# Nanobody edits against flagellar protein FliT

The target is flagellar protein FliT from Sporomusaceae.

Target sequence: MDEAVRSGRQLWQDYLFLTREMGKCLARNDFDLFTELLGQRQRLQELIEAAGDQEFTRSAAGRQLFAAIQAENAAITRQLQLFLNRAKTAQAATRAYERFTATAVVGRQMDRQT

Starting nanobody, numbered sequentially: QVQLQESGGGLVQAGGSLRLSCAASGTTSDIFSTGWYRQAPGKEREFVATILSSGAIIYADSVKGRFTISRDNAKNTVYLQMNSLKPEDTAVYYCAVLQRGGGLSLYWGQGTQVTVSS

The two are predicted to dock like this:
Amino acid sequence: MDEAVRSGRQLWQDYLFLTREMGKCLARNDFDLFTELLGQRQRLQELIEAAGDQEFTRSAAGRQLFAAIQAENAAITRQLQLFLNRAKTAQAATRAYERFTATAVVGRQMDRQT
Amino acid sequence: QVQLQESGGGLVQAGGSLRLSCAASGTTSDIFSTGWYRQAPGKEREFVATILSSGAIIYADSVKGRFTISRDNAKNTVYLQMNSLKPEDTAVYYCAVLQRGGGLSLYWGQGTQVTVSS
């Protein structure tokens, strides 16, 4: 009973710590460490779900900890969306360049006539 | 800062057992986690097991039920007991530590070879 409650609190505290460190990795473009920490956090989440500590999750300390996790996840999500938008823009520019150079009929006509 | 020394690797027949050790020295305070990773030739390094300072233990699915990670805090040493070894477990096994400081730092050992013959 008491051990299960302590395990749930500590597991969630570790989860929050990993989440904060993931955010720091992203801020400095350390994607290798970010990926490592994400893997550890995901496996920790499986342990948390198996433990099923509902008493901690309902407590004031649990609610405060969840709010902190949600804030950190939102920040990470915003940073990942920024990276995705940059990648999509780069892909779109690459595709436009490839299509433009393949379909530059005016240039091909001039080269053939000269 | 943290220095890691793996030991216990070697050649073993399929179905056999080995126990790896990862001894930490130097500045060993504020360790968040110690884990084991492995890399077979021509493959990417993969996660095997980790133990967090909280005592939480996490295994890769491929080793669950066969491998056991444990810690001796007095010796600053983490162990990996590998039972029912298979040829696909053949790899260089690395110990890695995540240490707290001004953030997390990841430190690697030099690795120990594990070879499982069929």

All structures and binding effects here are computed predictions, and none of these binders has been made or measured.

## S33→Y / Y59→Q / R100→W

What happens when all three CDRs change together? The mutant scores far below the starting design, which remains the incumbent. Originally, binder S33 grazes target Q40, R100 rests against target F17, and Y59 has no lasting contact. The mutant cannot be placed reliably, and no single edit can be blamed.

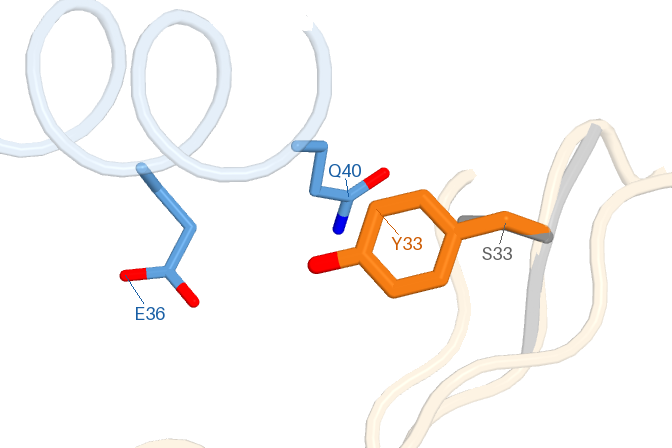
S33→Y overlaid on the earlier pose near target E36 and Q40, with the old side chain gray, the new one orange and target residues blue. Dashes in these pictures mark polar contacts in a single prediction; the text counts only contacts that most of the models share.

## F32→M

Can methionine stand in for phenylalanine in CDR1? Predicted affinity decreases sharply. The binder's F32 ring lies against target D14, F17 and L18, whereas methionine yields no dependable pose. A flexible hydrophobic chain apparently cannot replace a broad, rigid ring here.

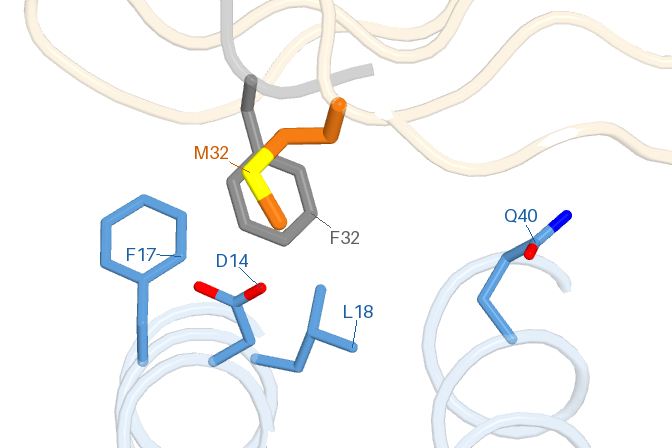
F32→M beside target D14, F17, L18 and Q40.

## S33→N

How does an amide fare at this CDR1 position? The mutant is expected to be a weaker binder than the incumbent. Asparagine turns serine's glancing contact with target Q40 into a hydrogen bond, and binder L106 gains contact with target E36. These gains do not explain the decline.

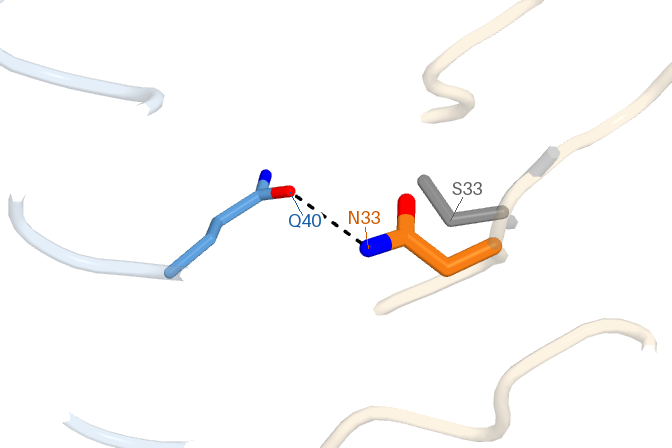
S33→N beside target Q40.

## S54→R / Y59→S / G103→S

What comes of editing CDR2 and CDR3 together? Predicted affinity is essentially unchanged, so the incumbent stays. Binder R54 keeps serine's contact with target Q10 and replaces its hydrogen bond to target D14 with a salt bridge. Position 59 still has no steady partner, while S103 brushes target R28 as well as the E21 that glycine grazed. The edits may be individually neutral or may offset one another.

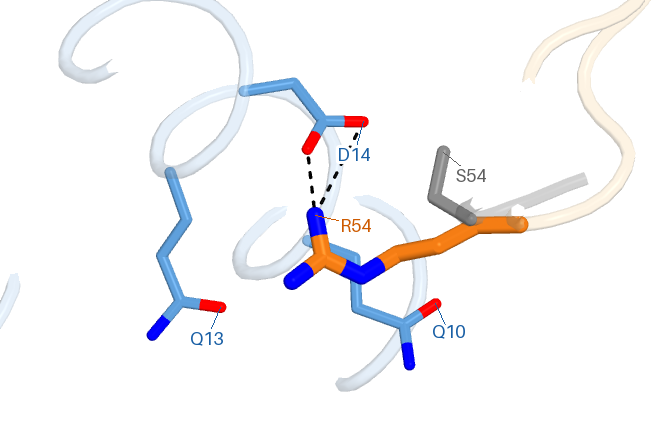
S54→R near target Q10, Q13 and D14.

## A56→R

What does arginine do in place of this CDR2 alanine? It is predicted to destabilize the complex severely. Binder A56 just reaches target L11 and L47, and the mutant has no trustworthy pose. A long, charged side chain probably fits poorly beside these leucines.

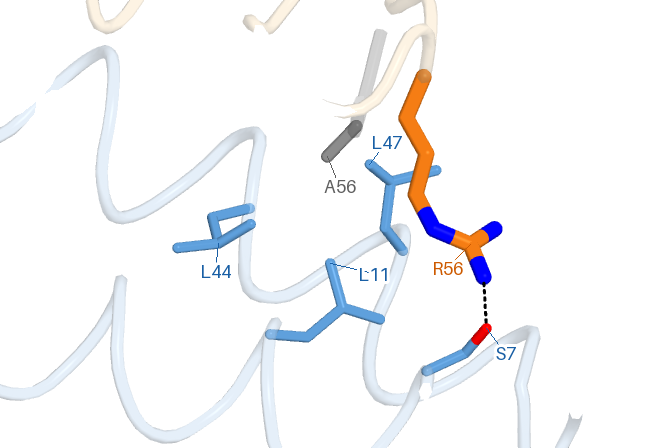
A56→R near target S7, L11, L44 and L47.

## A56→L

And leucine at the same position? It comes out behind the incumbent in the prediction, though by less than arginine. Binder L56 makes fuller contact with target L11 and L47 than alanine does, and L106 picks up target E36. The contacts alone do not account for the loss, but both substitutions suggest limited tolerance for bulk.

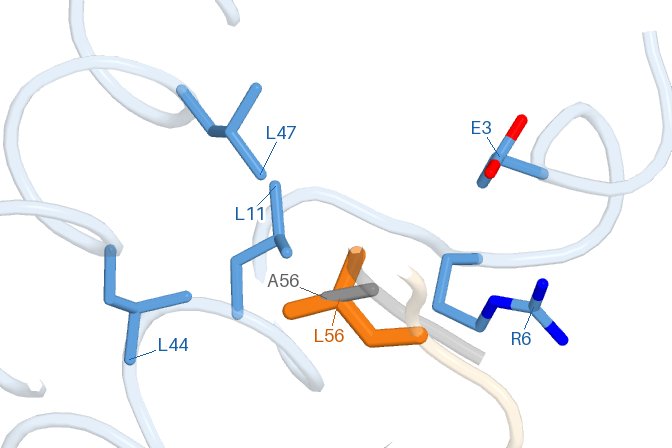
A56→L near target L11, L44 and L47.

## F32→K / L52→Y / G103→L

How does the binder respond to a new side chain in each CDR? Predicted affinity falls steeply. In the incumbent, F32 covers target D14, F17 and L18, L52 meets target D14, and G103 skims target E21. The mutant has no reliable placement. Losing F32 could be enough, given the methionine result, but the edits are not separated.

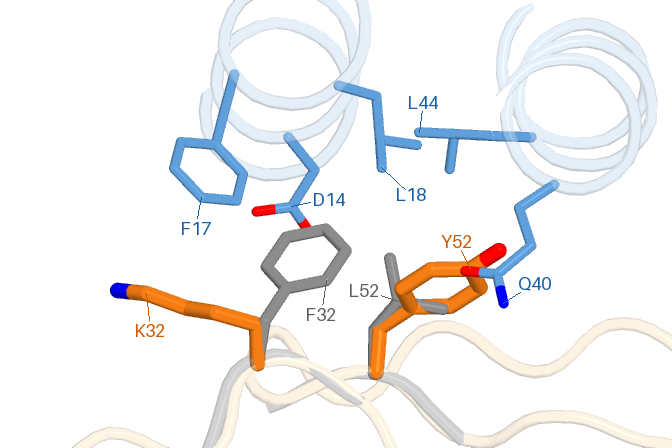
F32→K / L52→Y overlaid on the earlier pose near target D14, F17, L18, Q40 and L44.

## L52→R

Does arginine suit this CDR2 position? The mutant is expected to be a much weaker binder. Binder L52 touches target D14, so a salt bridge is conceivable, yet no credible pose emerges. Nearby target leucines may make this a poor place to bury a charge.

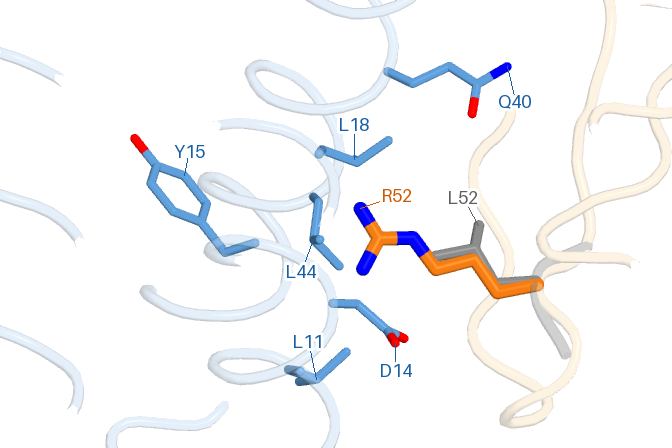
L52→R overlaid on the earlier pose near target L11, D14, L18, Q40 and L44.

## L52→W

What about tryptophan there? Predicted affinity increases, and this mutant becomes the incumbent. Where leucine met target D14, W52 hydrogen-bonds to target Q40 and lies against R43, L44 and L47. Its large ring system plausibly covers nonpolar surface while also supplying a hydrogen-bond donor.

Other contacts adjust. Binder I58 trades target L44 for E46 and L47, framework Y37 gains a hydrogen bond to target R43, and binder S54 loses its bond to target D14.

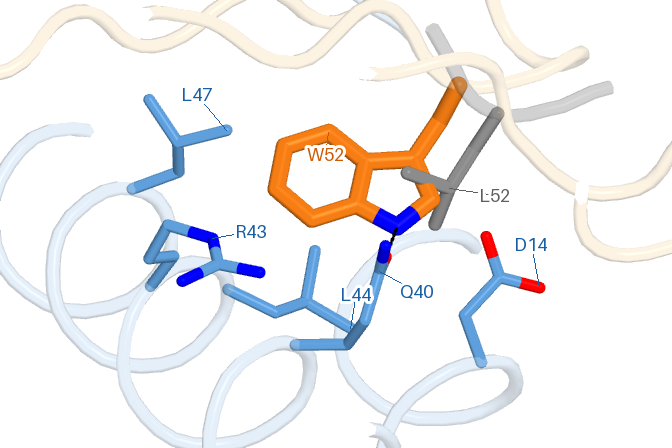
L52→W among target D14, Q40, R43, L44 and L47.

## L104→N

Can asparagine replace this CDR3 leucine? The mutant scores far below the incumbent. Binder L104 nestles against target F17, E21 and L37, but N104 holds no steady contact. Binder W52 and L98 also lose interactions with target Q40, while A56 picks up target R6. A polar amide probably cannot anchor the loop on this largely hydrophobic patch.

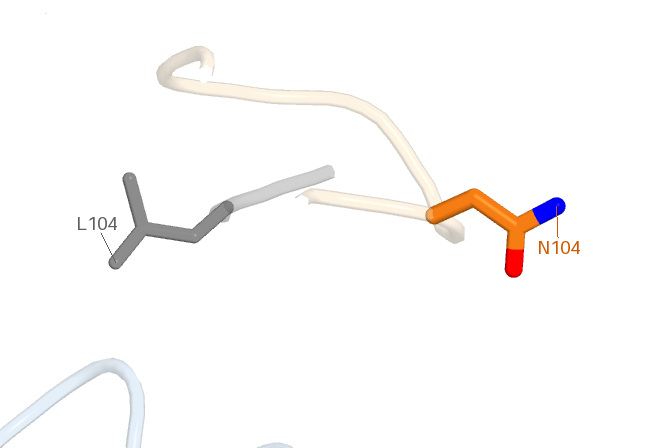
L104→N, with the old binder overlaid on the new pose and no target residue close enough to draw.

## T50→I

What follows from exchanging threonine for isoleucine in CDR2? The edit is predicted to stabilize the complex and is carried forward. Binder T50 only grazes target Q40 and R43, whereas I50 sits snugly against Q40. Isoleucine keeps the branched shape and adds nonpolar bulk, which may fill the space better. The gain comes despite binder Y37 losing its hydrogen bond to target R43 and L98 losing contact with target Q40.

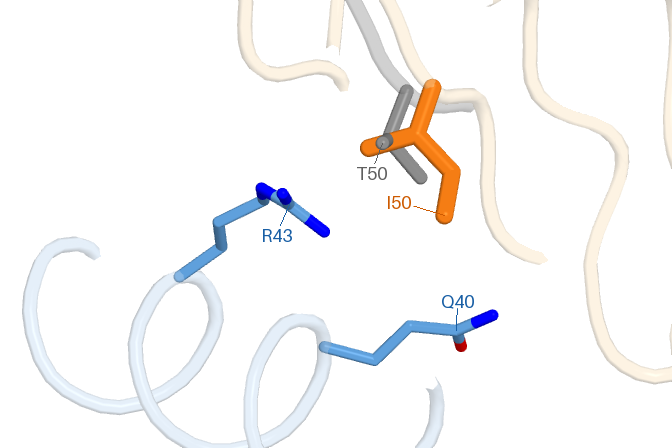
T50→I beside target Q40 and R43.

## I50→K

How does lysine compare at this position? It comes out far behind in the prediction. Binder I50 fits against target Q40, but the lysine mutant has no convincing pose. Burying a positive charge near target R43 is a plausible cause.

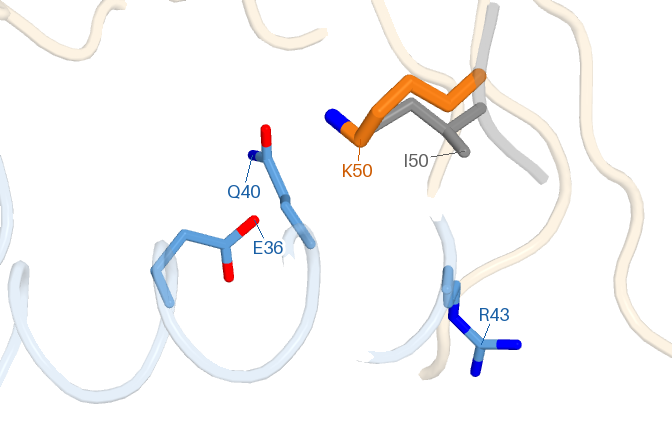
I50→K near target E36, Q40 and R43.

## F32→S

What if CDR1 carries serine instead of phenylalanine? The mutant is expected to bind far more weakly than the incumbent. Without the ring that spans target D14, F17 and L18, the binder cannot be positioned with confidence. Serine is probably too small and polar to cover that surface.

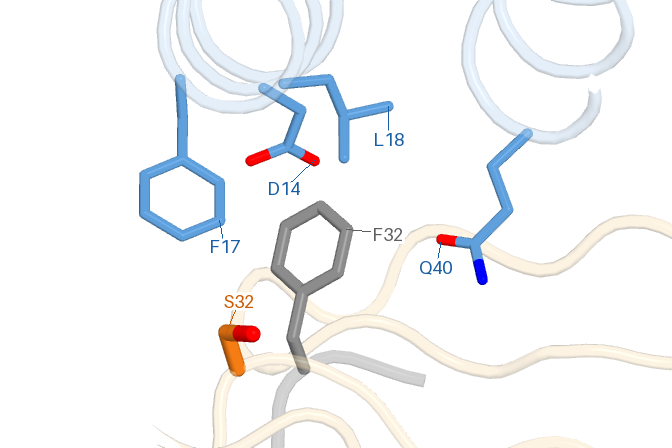
F32→S near target D14, F17, L18 and Q40.

## S54→H / G55→Y / L98→Q

What do neighboring CDR2 edits do alongside one in CDR3? The mutant scores below the incumbent and docks differently. Previously, binder S54 skimmed target Q10 and D14, G55 had no steady partner, and L98 touched target L37.

Now binder H54 hydrogen-bonds to the backbone of target I48 and E49, contacts E49 and G52, and bonds through its own backbone to target T57. Binder Y55 meets target Q54 and R58, while Q98 grazes target R41 and Q45. These contacts belong to another pose, so they say little about each edit's fit at the original site.

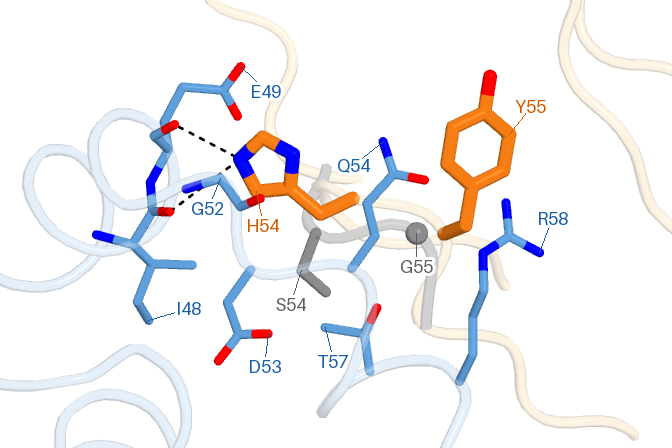
S54→H / G55→Y near target I48, E49, G52, Q54, T57 and R58, with the old binder overlaid on the new pose.

## I58→Y / L104→I / L106→R

How does a CDR2 tyrosine fare together with these CDR3 changes? The mutant comes out ahead in the prediction and becomes the incumbent, with all three edits. Binder Y58 keeps isoleucine's contacts with target R43 and L47, and also touches and hydrogen-bonds to E46. Binder I104 preserves the contacts with target F17, E21 and L37, with a backbone hydrogen bond to E21.

Binder R106 retains target L33 but gives up E36, and L98 loses target L37. Tyrosine's ring and hydroxyl offer a plausible explanation for the gain, but no mutant isolates them.

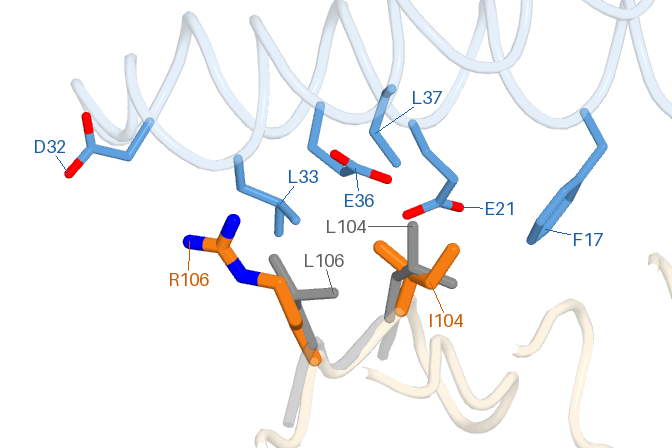
L104→I / L106→R near target F17, E21, D32, L33, E36 and L37.

## W52→H

Can a smaller aromatic ring serve at this CDR2 position? Predicted affinity drops greatly. Binder H52 still touches target Q40, but loses tryptophan's hydrogen bond to it and the contacts with R43 and L44. Aromatic character alone seems insufficient without the reach of the larger ring system.

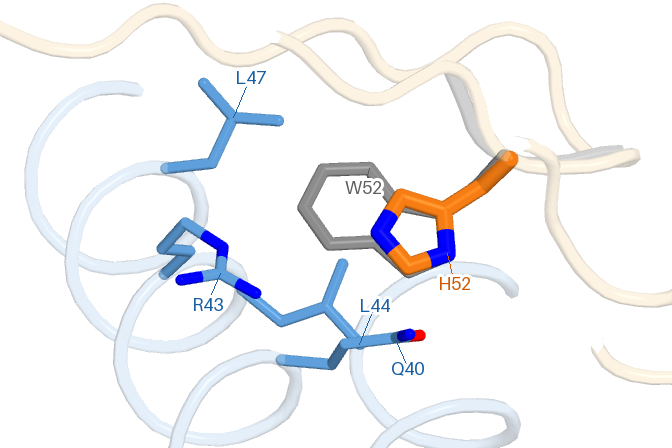
W52→H near target Q40, R43, L44 and L47.

## S33→M / A56→G / I104→E

What is the effect of methionine, glycine and glutamate across the CDRs? Together they are predicted to destabilize the complex substantially. Binder M33 touches target Q40 without serine's hydrogen bond, and G56 grazes target R6 as well as the L11 and L47 that alanine reached. E104 loses isoleucine's hold on target F17, E21 and L37.

Binder W52 also loses its bond to target Q40, although Y37 and S54 gain bonds to target Q40 and D14, respectively. Placing an acid near target E21 and a hydrophobic patch is a likely problem, but the other edits may contribute.

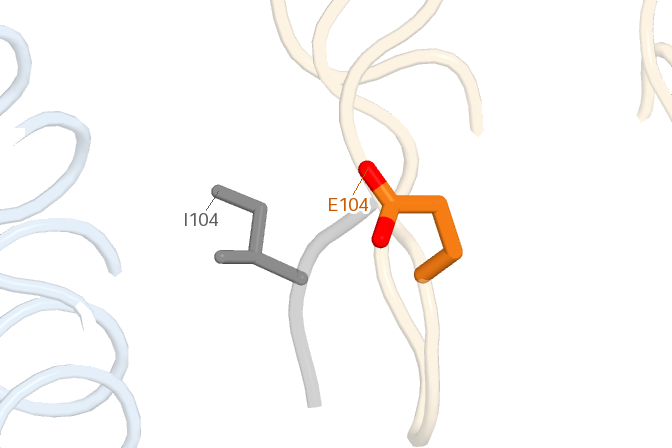
I104→E, with the old binder overlaid on the new pose and no target residue close enough to draw.

## I50→N / R100→W / G102→W

How do a CDR2 asparagine and two CDR3 tryptophans perform? The mutant scores well below the incumbent. Binder N50 only brushes target Q40, where isoleucine fitted closely. W100 touches target F17 just as arginine did, and W102 loses glycine's faint contact with target K24.

Binder L98 regains target L37 and Q40, and R106 shifts from target L33 to E36. The added rings find no new partners, and looser packing at position 50 may add to the loss.

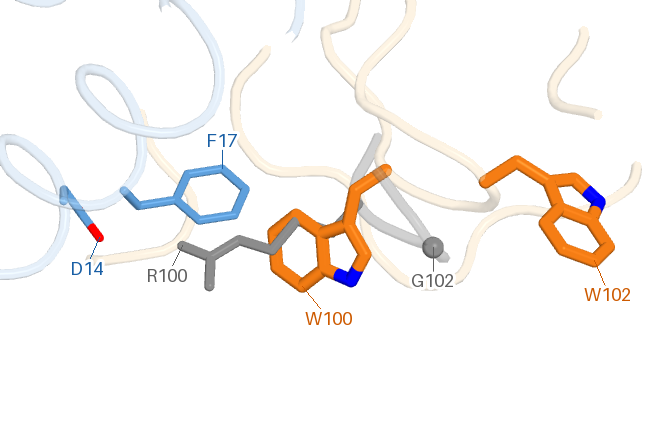
R100→W / G102→W near target D14 and F17.

## S33→G / W52→T / G103→S

What happens with small residues at these positions in the three CDRs? A much weaker binder is expected. Binder G33 and T52 make no steady contacts, giving up the hydrogen bonds to target Q40 and tryptophan's cover of Q40, R43 and L44. Binder Y58 trades target E46 for L44.

In CDR3, S103 grazes target K24 and R28 as well as E21, and the backbones of G102 and I104 bond to target K24 and R28, respectively. These gains evidently do not compensate. Removing W52 is a likely cause, in line with the histidine result.

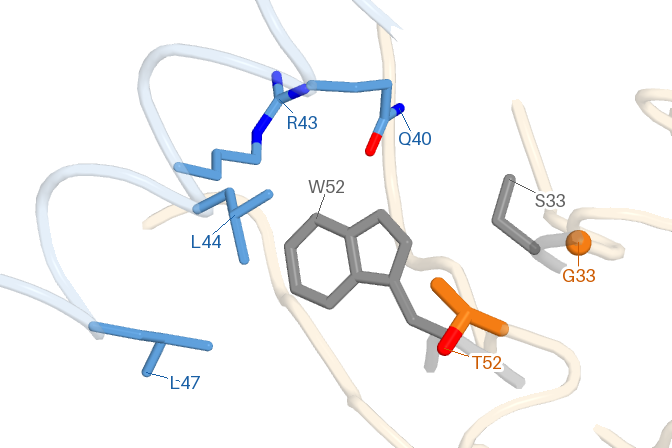
W52→T / S33→G near target Q40, R43, L44 and L47.

## The final design and what FliT favors

The best design carries T50→I / L52→W / I58→Y / L104→I / L106→R. It scores far above the starting nanobody, and its interface is predicted with confidence.

Final sequence: QVQLQESGGGLVQAGGSLRLSCAASGTTSDIFSTGWYRQAPGKEREFVAIIWSSGAIYYADSVKGRFTISRDNAKNTVYLQMNSLKPEDTAVYYCAVLQRGGGISRYWGQGTQVTVSS

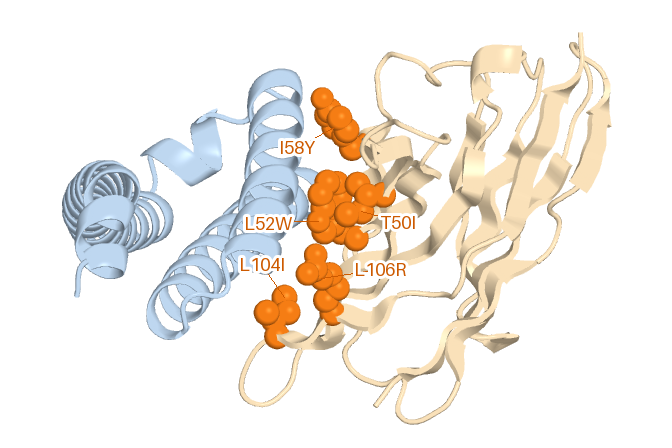
The whole final complex, with the target pale blue, the binder pale orange and side chains that differ from the start as orange spheres.

The predictions favor hydrophobic cover of the target's helices around F17, supplied by phenylalanine at binder position 32 and leucine or isoleucine at 104. Binder R100 also rests on target F17, and R106 reaches target L33.

Around target Q40, R43 and L44, they favor tryptophan at binder position 52 and isoleucine at 50, each supported by a single-edit mutant. Binder S33 adds a hydrogen bond to target Q40, while framework Y37 and F47 meet target E36 and R43, respectively. Tyrosine at binder position 58 suits target R43, E46 and L47, although its benefit is seen only in combination.

The predictions argue against positive charge at binder positions 50 and 52, smaller replacements for F32 or W52, polar side chains at 104, and larger ones at 33 or 56. An extra hydrogen bond or salt bridge does not by itself ensure higher predicted affinity.